Mutational analysis of an antibody Fv against a bacterial DUF302 domain-containing protein

The antibody Fv covered a mostly helical surface of a bacterial DUF302 domain-containing protein, where a nonpolar patch of proline, valine and alanine lay among glutamates and short loops. All structures and binding outcomes described here came from computation, and none was measured.

Target sequence: MELGIGTTLTADFDDAVARTRAALQEQGFGVLTEIDLQTTLKEKIGADLDRYLILGACNPGLANRAVGADPQIGLLLPCNVVVRSEGSSAVVVEAMNPQLMVEVTGNPELAAVAEEAAGLLRAAVGSLTS

Starting Fv: VH: QVQLVQSGAEVKKPGASVKVSCKASGYTFTNVFDHWVRQAPGQGLEWMGYINFLTGYASYHQNFKDRVTMTRDTSISTAYMELSRLRSDDTAVYYCARYYFNFGELRLTAIWGQGTTVTVSS VL: DIVMSQSPSSLSASVGDRVTITCKSSQSLYISSYKVNYLAWYQQKPGKSPKLLIYWGDTLDSGVPDRFSGSGSGTDFTLTISSLQPEDFATYYCQQLLTGGTFGQGTKLEIK

Residues were numbered sequentially along each chain, not by an antibody convention. In the starting model, target P108 was surrounded by heavy-chain F33, F101 and F103 and light-chain Y38, while target E109 and E115 accepted hydrogen bonds from the Fv. Each variant was built on, and compared with, the best design so far, termed the baseline.

1. Light-chain G100Y, in CDR-L3, was predicted to weaken binding. The glycine backbone had formed a hydrogen bond with target E109, whereas the tyrosine variant could not be placed reliably on the target. The position may have lacked room for a ring or needed glycine's flexibility, and the glycine was kept.

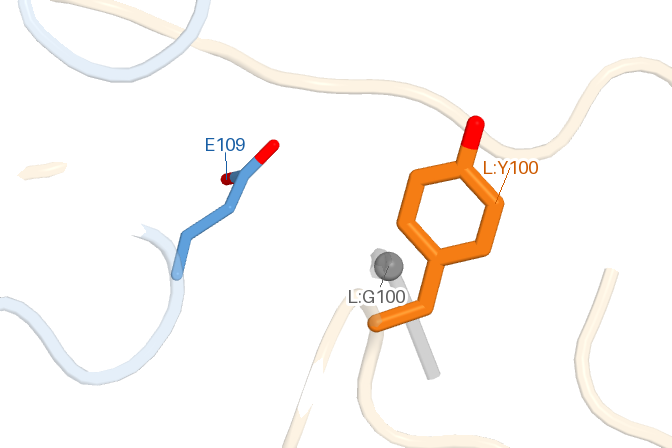
Light-chain G100Y is shown near target E109, with the old side chain in gray, the new one in orange and the target residue in blue. Only one of the repeated predictions is pictured each time, with dashes for its possible hydrogen bonds; the text counts only contacts that most of the models share.

2. Heavy-chain Y100H, in CDR-H3, left predicted binding essentially unchanged, and the baseline stood. Neither ring was in steady contact with the target, which probably explained the tolerance. A hydrogen bond from heavy-chain Y50 to target E109 disappeared at no evident cost.

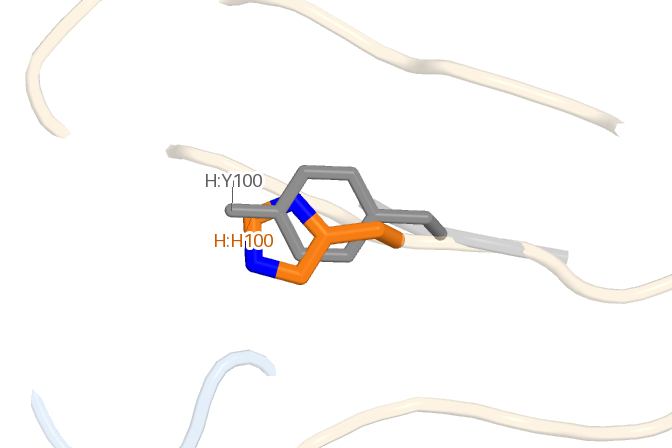
Heavy-chain Y100H is shown, with no target residue near enough to draw.

3. Heavy-chain F33V, Y50R and Y57F with light-chain Y34N scored below the baseline and were discarded. In CDR-H1, F33 had rested on target N107 and P108; in CDR-H2, Y50 and Y57 had hydrogen-bonded to target E109 and the G68 backbone, respectively. In CDR-L1, Y34 had covered target M1 and V102. Arginine could in principle pair with E109, but no dependable complex emerged, and the loss could not be assigned to one mutation.

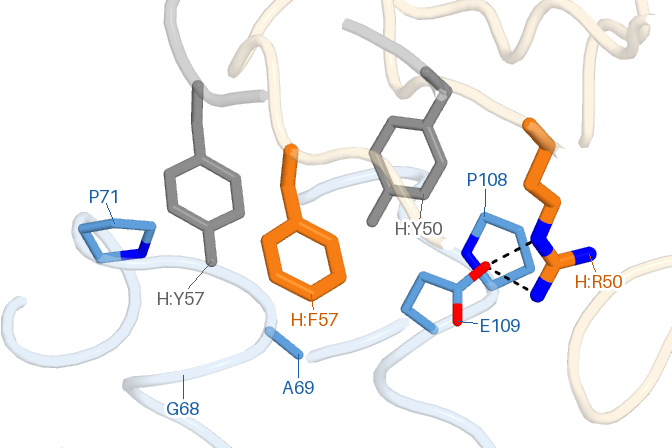
Heavy-chain Y57F and Y50R are shown with target G68, A69, P71, P108 and E109.

4. With heavy-chain Y57F and light-chain S33G, Y34L and Y38R, the modelled interaction got weaker, so the baseline was retained. The mutations removed the hydroxyls through which heavy-chain Y57 had bonded to target G68 and light-chain S33 to target Q99. They also replaced two CDR-L1 rings, one against target M1 and V102, the other against P108 and A111. A charge beside the latter nonpolar pair may have been unfavorable, but the pose was too uncertain to tell.

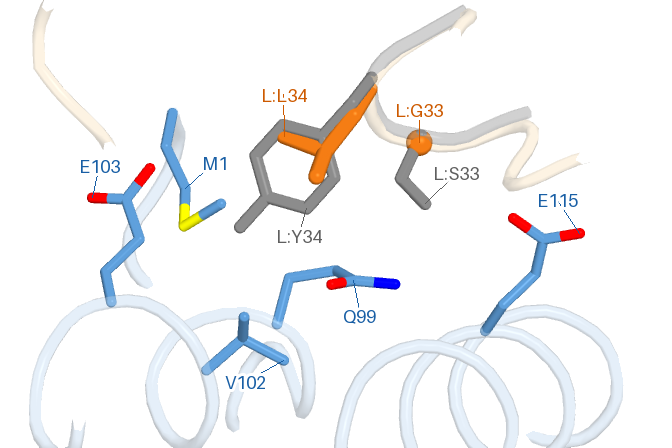
Light-chain Y34L and S33G are overlaid on the baseline pose beside target M1, Q99, V102, E103 and E115.

5. Light-chain L97F, in CDR-L3, scored about level with the baseline and was not adopted. Both side chains only grazed target P108, so the larger ring apparently found little more surface to bury. Heavy-chain F33 gained a contact with target G106, without clear benefit.

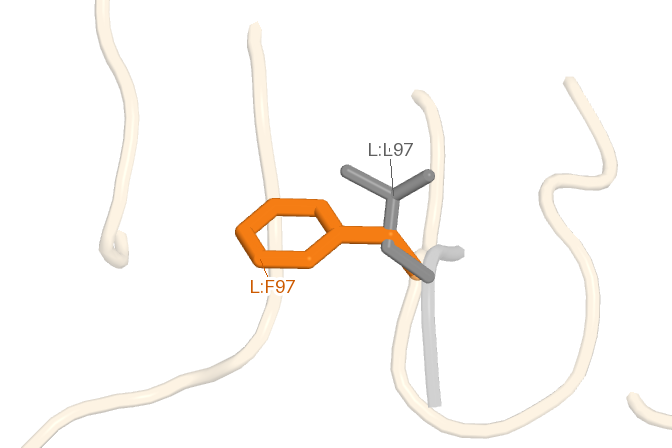
Light-chain L97F is shown, with no target residue within drawing range.

6. Heavy-chain F33L and F103M, combined with light-chain Y34N and L97Y, were inferior by the score and were dropped. In CDR-H3, F103 had spanned target V102, E103, G106 and P108, while heavy-chain F33 and light-chain Y34 had also touched P108 and V102, respectively. The variant had no well-defined binding mode. Losing these rings together was a plausible cause, although none was tested alone.

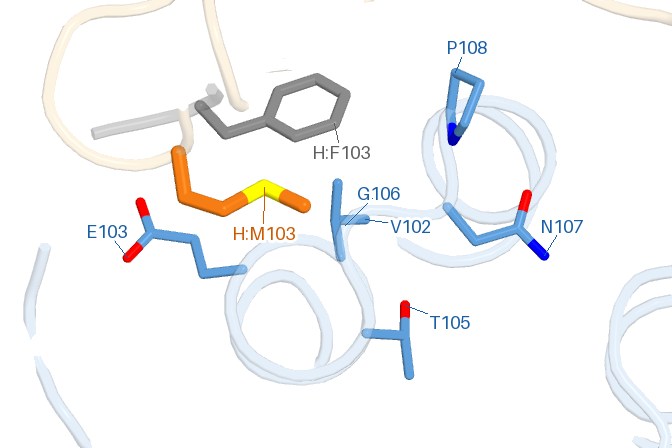
Heavy-chain F103M is overlaid on the baseline pose with target V102, E103 and T105 through P108.

7. Predicted binding was reduced by heavy-chain F101L, in CDR-H3, and the baseline stayed. Phenylalanine had lain against target P108; with leucine, the placement of the Fv became uncertain. Aromatic faces pack favorably against proline rings, and this single mutation suggested that hydrophobicity alone was insufficient here.

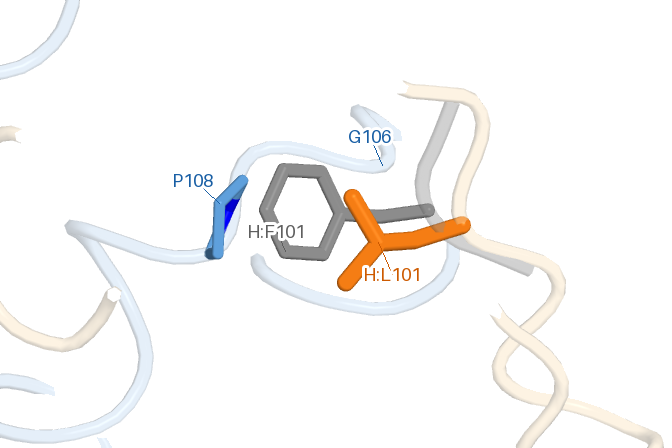
Heavy-chain F101L is shown beside target G106 and P108.

8. Heavy-chain F33Y with light-chain S32G, Y34H and G100I was predicted to weaken binding and was set aside. The mutations added a hydroxyl near target N107 and P108, removed one that had bonded to E115, and put a more polar ring by M1 and V102. No trustworthy pose resulted. As in variant 1, bulk at light-chain position 100 may have disturbed the backbone bond to target E109, though the other mutations could also have contributed.

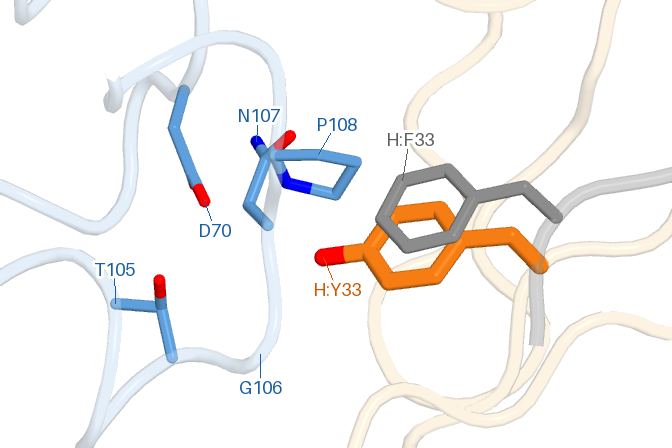
Heavy-chain F33Y is shown with target D70 and T105 through P108.

9. Light-chain Y38F, in CDR-L1, scored far above the baseline and replaced it. The ring contacted target P108 and A111 both before and after, and heavy-chain F33 additionally reached target G106. That extra contact had also appeared in variant 5 without benefit, so the contacts alone did not explain the gain. Removing the hydroxyl may have spared the cost of burying a polar group against a nonpolar patch.

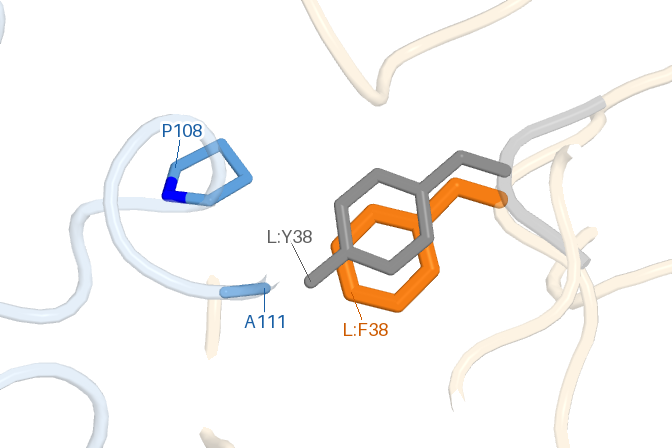
Light-chain Y38F is shown against target P108 and A111.

10. Heavy-chain T55I, F101Y and G104R with light-chain S33A improved predicted binding, and all four entered the baseline. In CDR-H3, R104 packed against target E103 and formed a salt bridge with it, where glycine had scarcely reached, and Y101 kept a ring on target P108. In CDR-H2, T55 had touched target Q72, whereas I55 met the nonpolar P71. Light-chain A33 gave up serine's side-chain hydrogen bonds to target Q99 and E115 but kept the Q99 packing and the backbone bond to E115. Light-chain Y34 also lost a hydrogen bond to Q99. The salt bridge and nonpolar packing may have outweighed these losses, but no mutation was isolated.

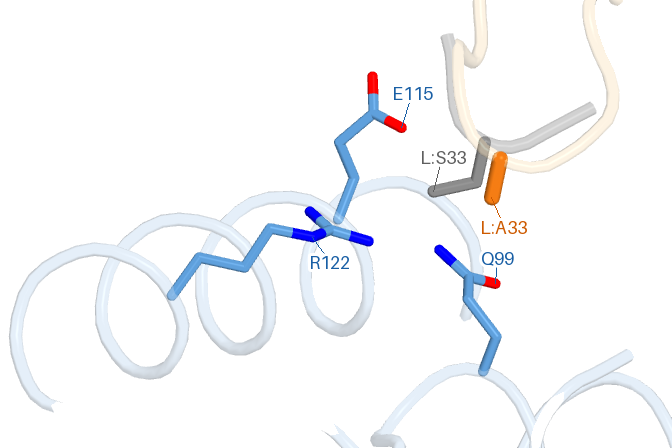
Light-chain S33A is shown with target Q99, E115 and R122.

11. Light-chain Y30R, in CDR-L1, made little difference to the modelled interaction and was not retained. Like tyrosine, arginine only brushed target E115, and no salt bridge formed despite the opposite charges. Light-chain S32 meanwhile lost its side-chain hydrogen bond to that glutamate.

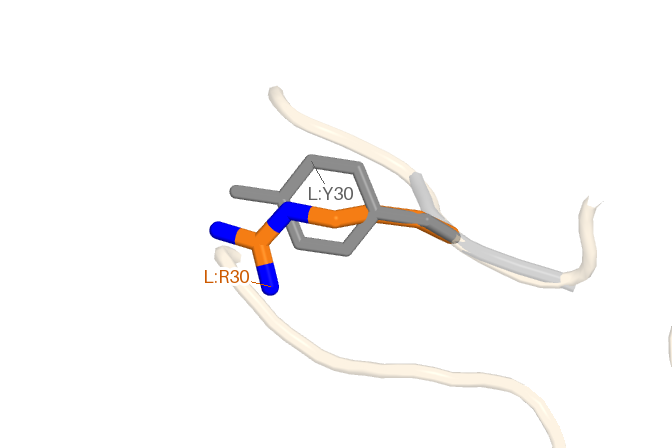
Light-chain Y30R is shown, with no target residue close enough to appear.

12. The modelled interaction got much weaker with heavy-chain Y101H and R104L and light-chain L97M and L98Y, which were rejected. Leucine could not reproduce the salt bridge to target E103, and histidine offered P108 a smaller, more polar ring. The two CDR-L3 leucines had made only marginal contacts around target P108. Without a reliable structure, losses in CDR-H3 could not be distinguished from possible crowding in CDR-L3.

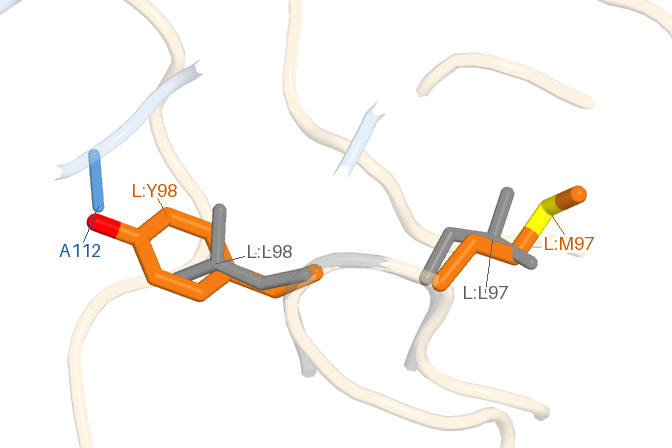
Light-chain L98Y and L97M are overlaid on the baseline pose near target A112.

13. Predicted binding was about the same with light-chain S32H, in CDR-L1, and serine remained in the baseline. The side-chain hydrogen bond to target E115 vanished while the backbone bond persisted, suggesting that the hydroxyl was dispensable.

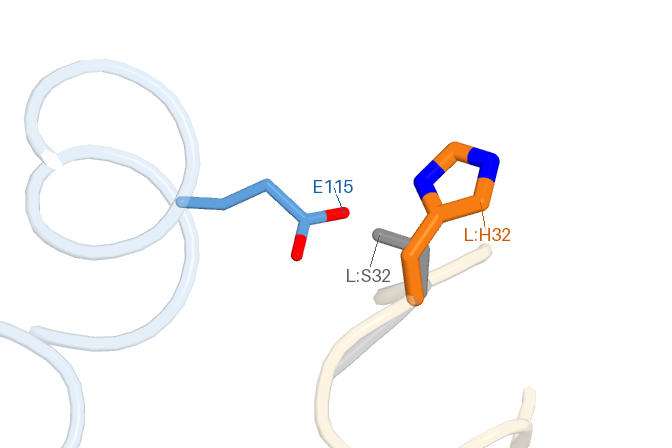
Light-chain S32H is shown next to target E115.

14. Light-chain A33K, in CDR-L1, scored below the baseline, so alanine was kept. Lysine preserved the contact with target Q99 and the backbone bond to E115, and also reached M1, but light-chain I31 no longer packed against E115. The long, charged side chain formed no salt bridge and may have unsettled the loop.

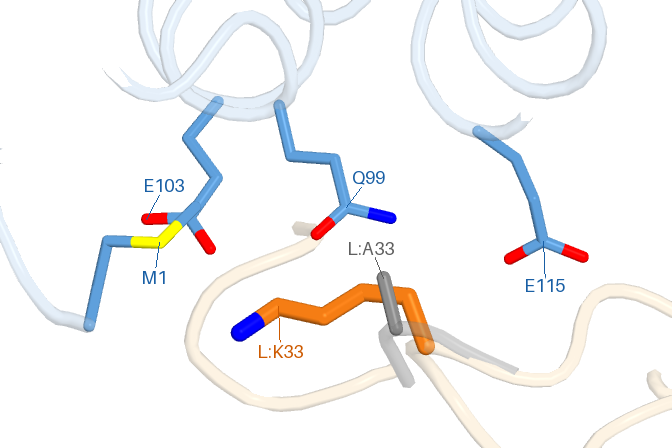
Light-chain A33K is shown among target M1, Q99, E103 and E115.

15. Heavy-chain F103R with light-chain Y34S, F38I and T99Y was far inferior by the score and was not carried forward. The three replaced rings had together covered target V102, G106, P108 and A111, whereas T99, in CDR-L3, had hardly reached E109. The variant could not be positioned with confidence. Stripping aromatic cover from the nonpolar patch while adding a charge was a likely cause, though individual effects were unresolved.

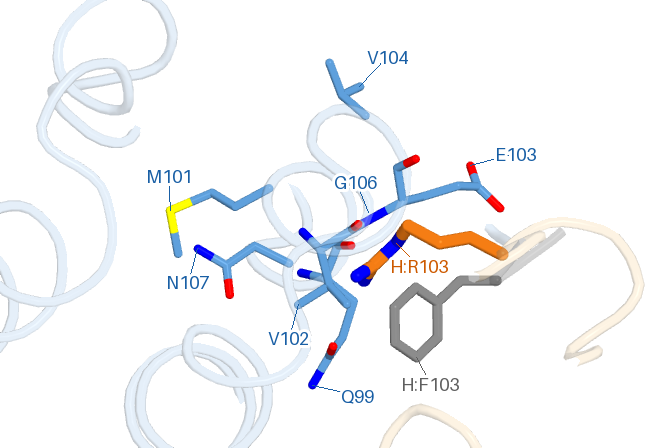
Heavy-chain F103R is overlaid on the baseline pose with target Q99, M101 through V104, G106 and N107.

16. Heavy-chain L54P and Y101F with light-chain F38L and L98E reduced predicted binding, leaving the baseline in place. Light-chain L38 still touched target P108 but lost A111, and light-chain E98 brought a negative charge near target E109. Heavy-chain F101 contacted target G106 as well as P108, while position 54, in CDR-H2, had no steady contact in either form. Elsewhere, heavy-chain N31 lost its bond to the target T105 backbone, heavy-chain F33 its packing on P108, and light-chain I31 its packing on E115. The interface appeared to have loosened broadly, with no single cause established.

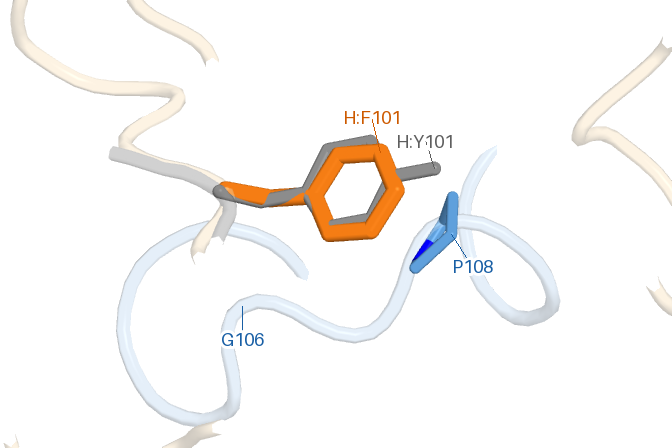
Heavy-chain Y101F is shown beside target G106 and P108.

The best design overall was variant 10, which carried heavy-chain T55I, F101Y and G104R and light-chain S33A and Y38F. It scored far above the starting Fv, and its interface was predicted with moderate confidence.

Final Fv: VH: QVQLVQSGAEVKKPGASVKVSCKASGYTFTNVFDHWVRQAPGQGLEWMGYINFLIGYASYHQNFKDRVTMTRDTSISTAYMELSRLRSDDTAVYYCARYYYNFRELRLTAIWGQGTTVTVSS VL: DIVMSQSPSSLSASVGDRVTITCKSSQSLYISAYKVNFLAWYQQKPGKSPKLLIYWGDTLDSGVPDRFSGSGSGTDFTLTISSLQPEDFATYYCQQLLTGGTFGQGTKLEIK

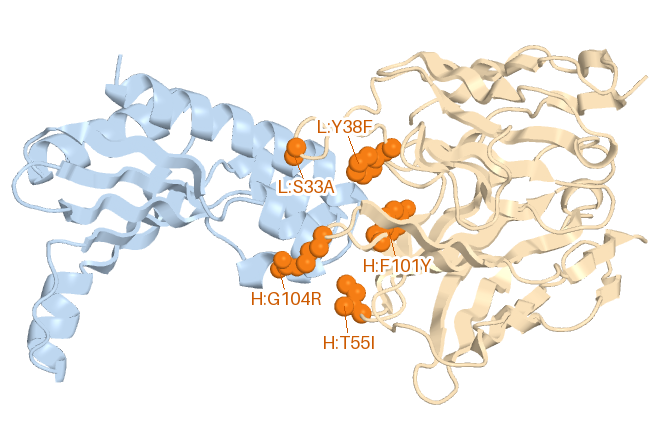
The final complex is shown with the target in pale blue, the Fv in pale orange and the side chains that differ from the start as orange spheres.

The predictions favored aromatic cover over target P108 and the neighboring V102, G106 and A111, supplied by heavy-chain F33, Y101 and F103 and light-chain Y34 and F38. The clearest evidence was for phenylalanine over tyrosine at light-chain 38, and for a ring over leucine at heavy-chain 101. Around this core, the favored design met target E103 with heavy-chain R104, E109 with heavy-chain Y50 and the light-chain G100 backbone, and E115 with the backbone of light-chain 32 and 33. Heavy-chain I55 and Y57 covered target P71, although I55 and R104 were supported only as part of a combination.

The predictions disfavored bulk at light-chain 100, lysine in place of alanine at light-chain 33, and combinations that replaced several interface rings with aliphatic, polar or charged side chains. Single mutations at positions that hardly reached the target offered no predicted gain.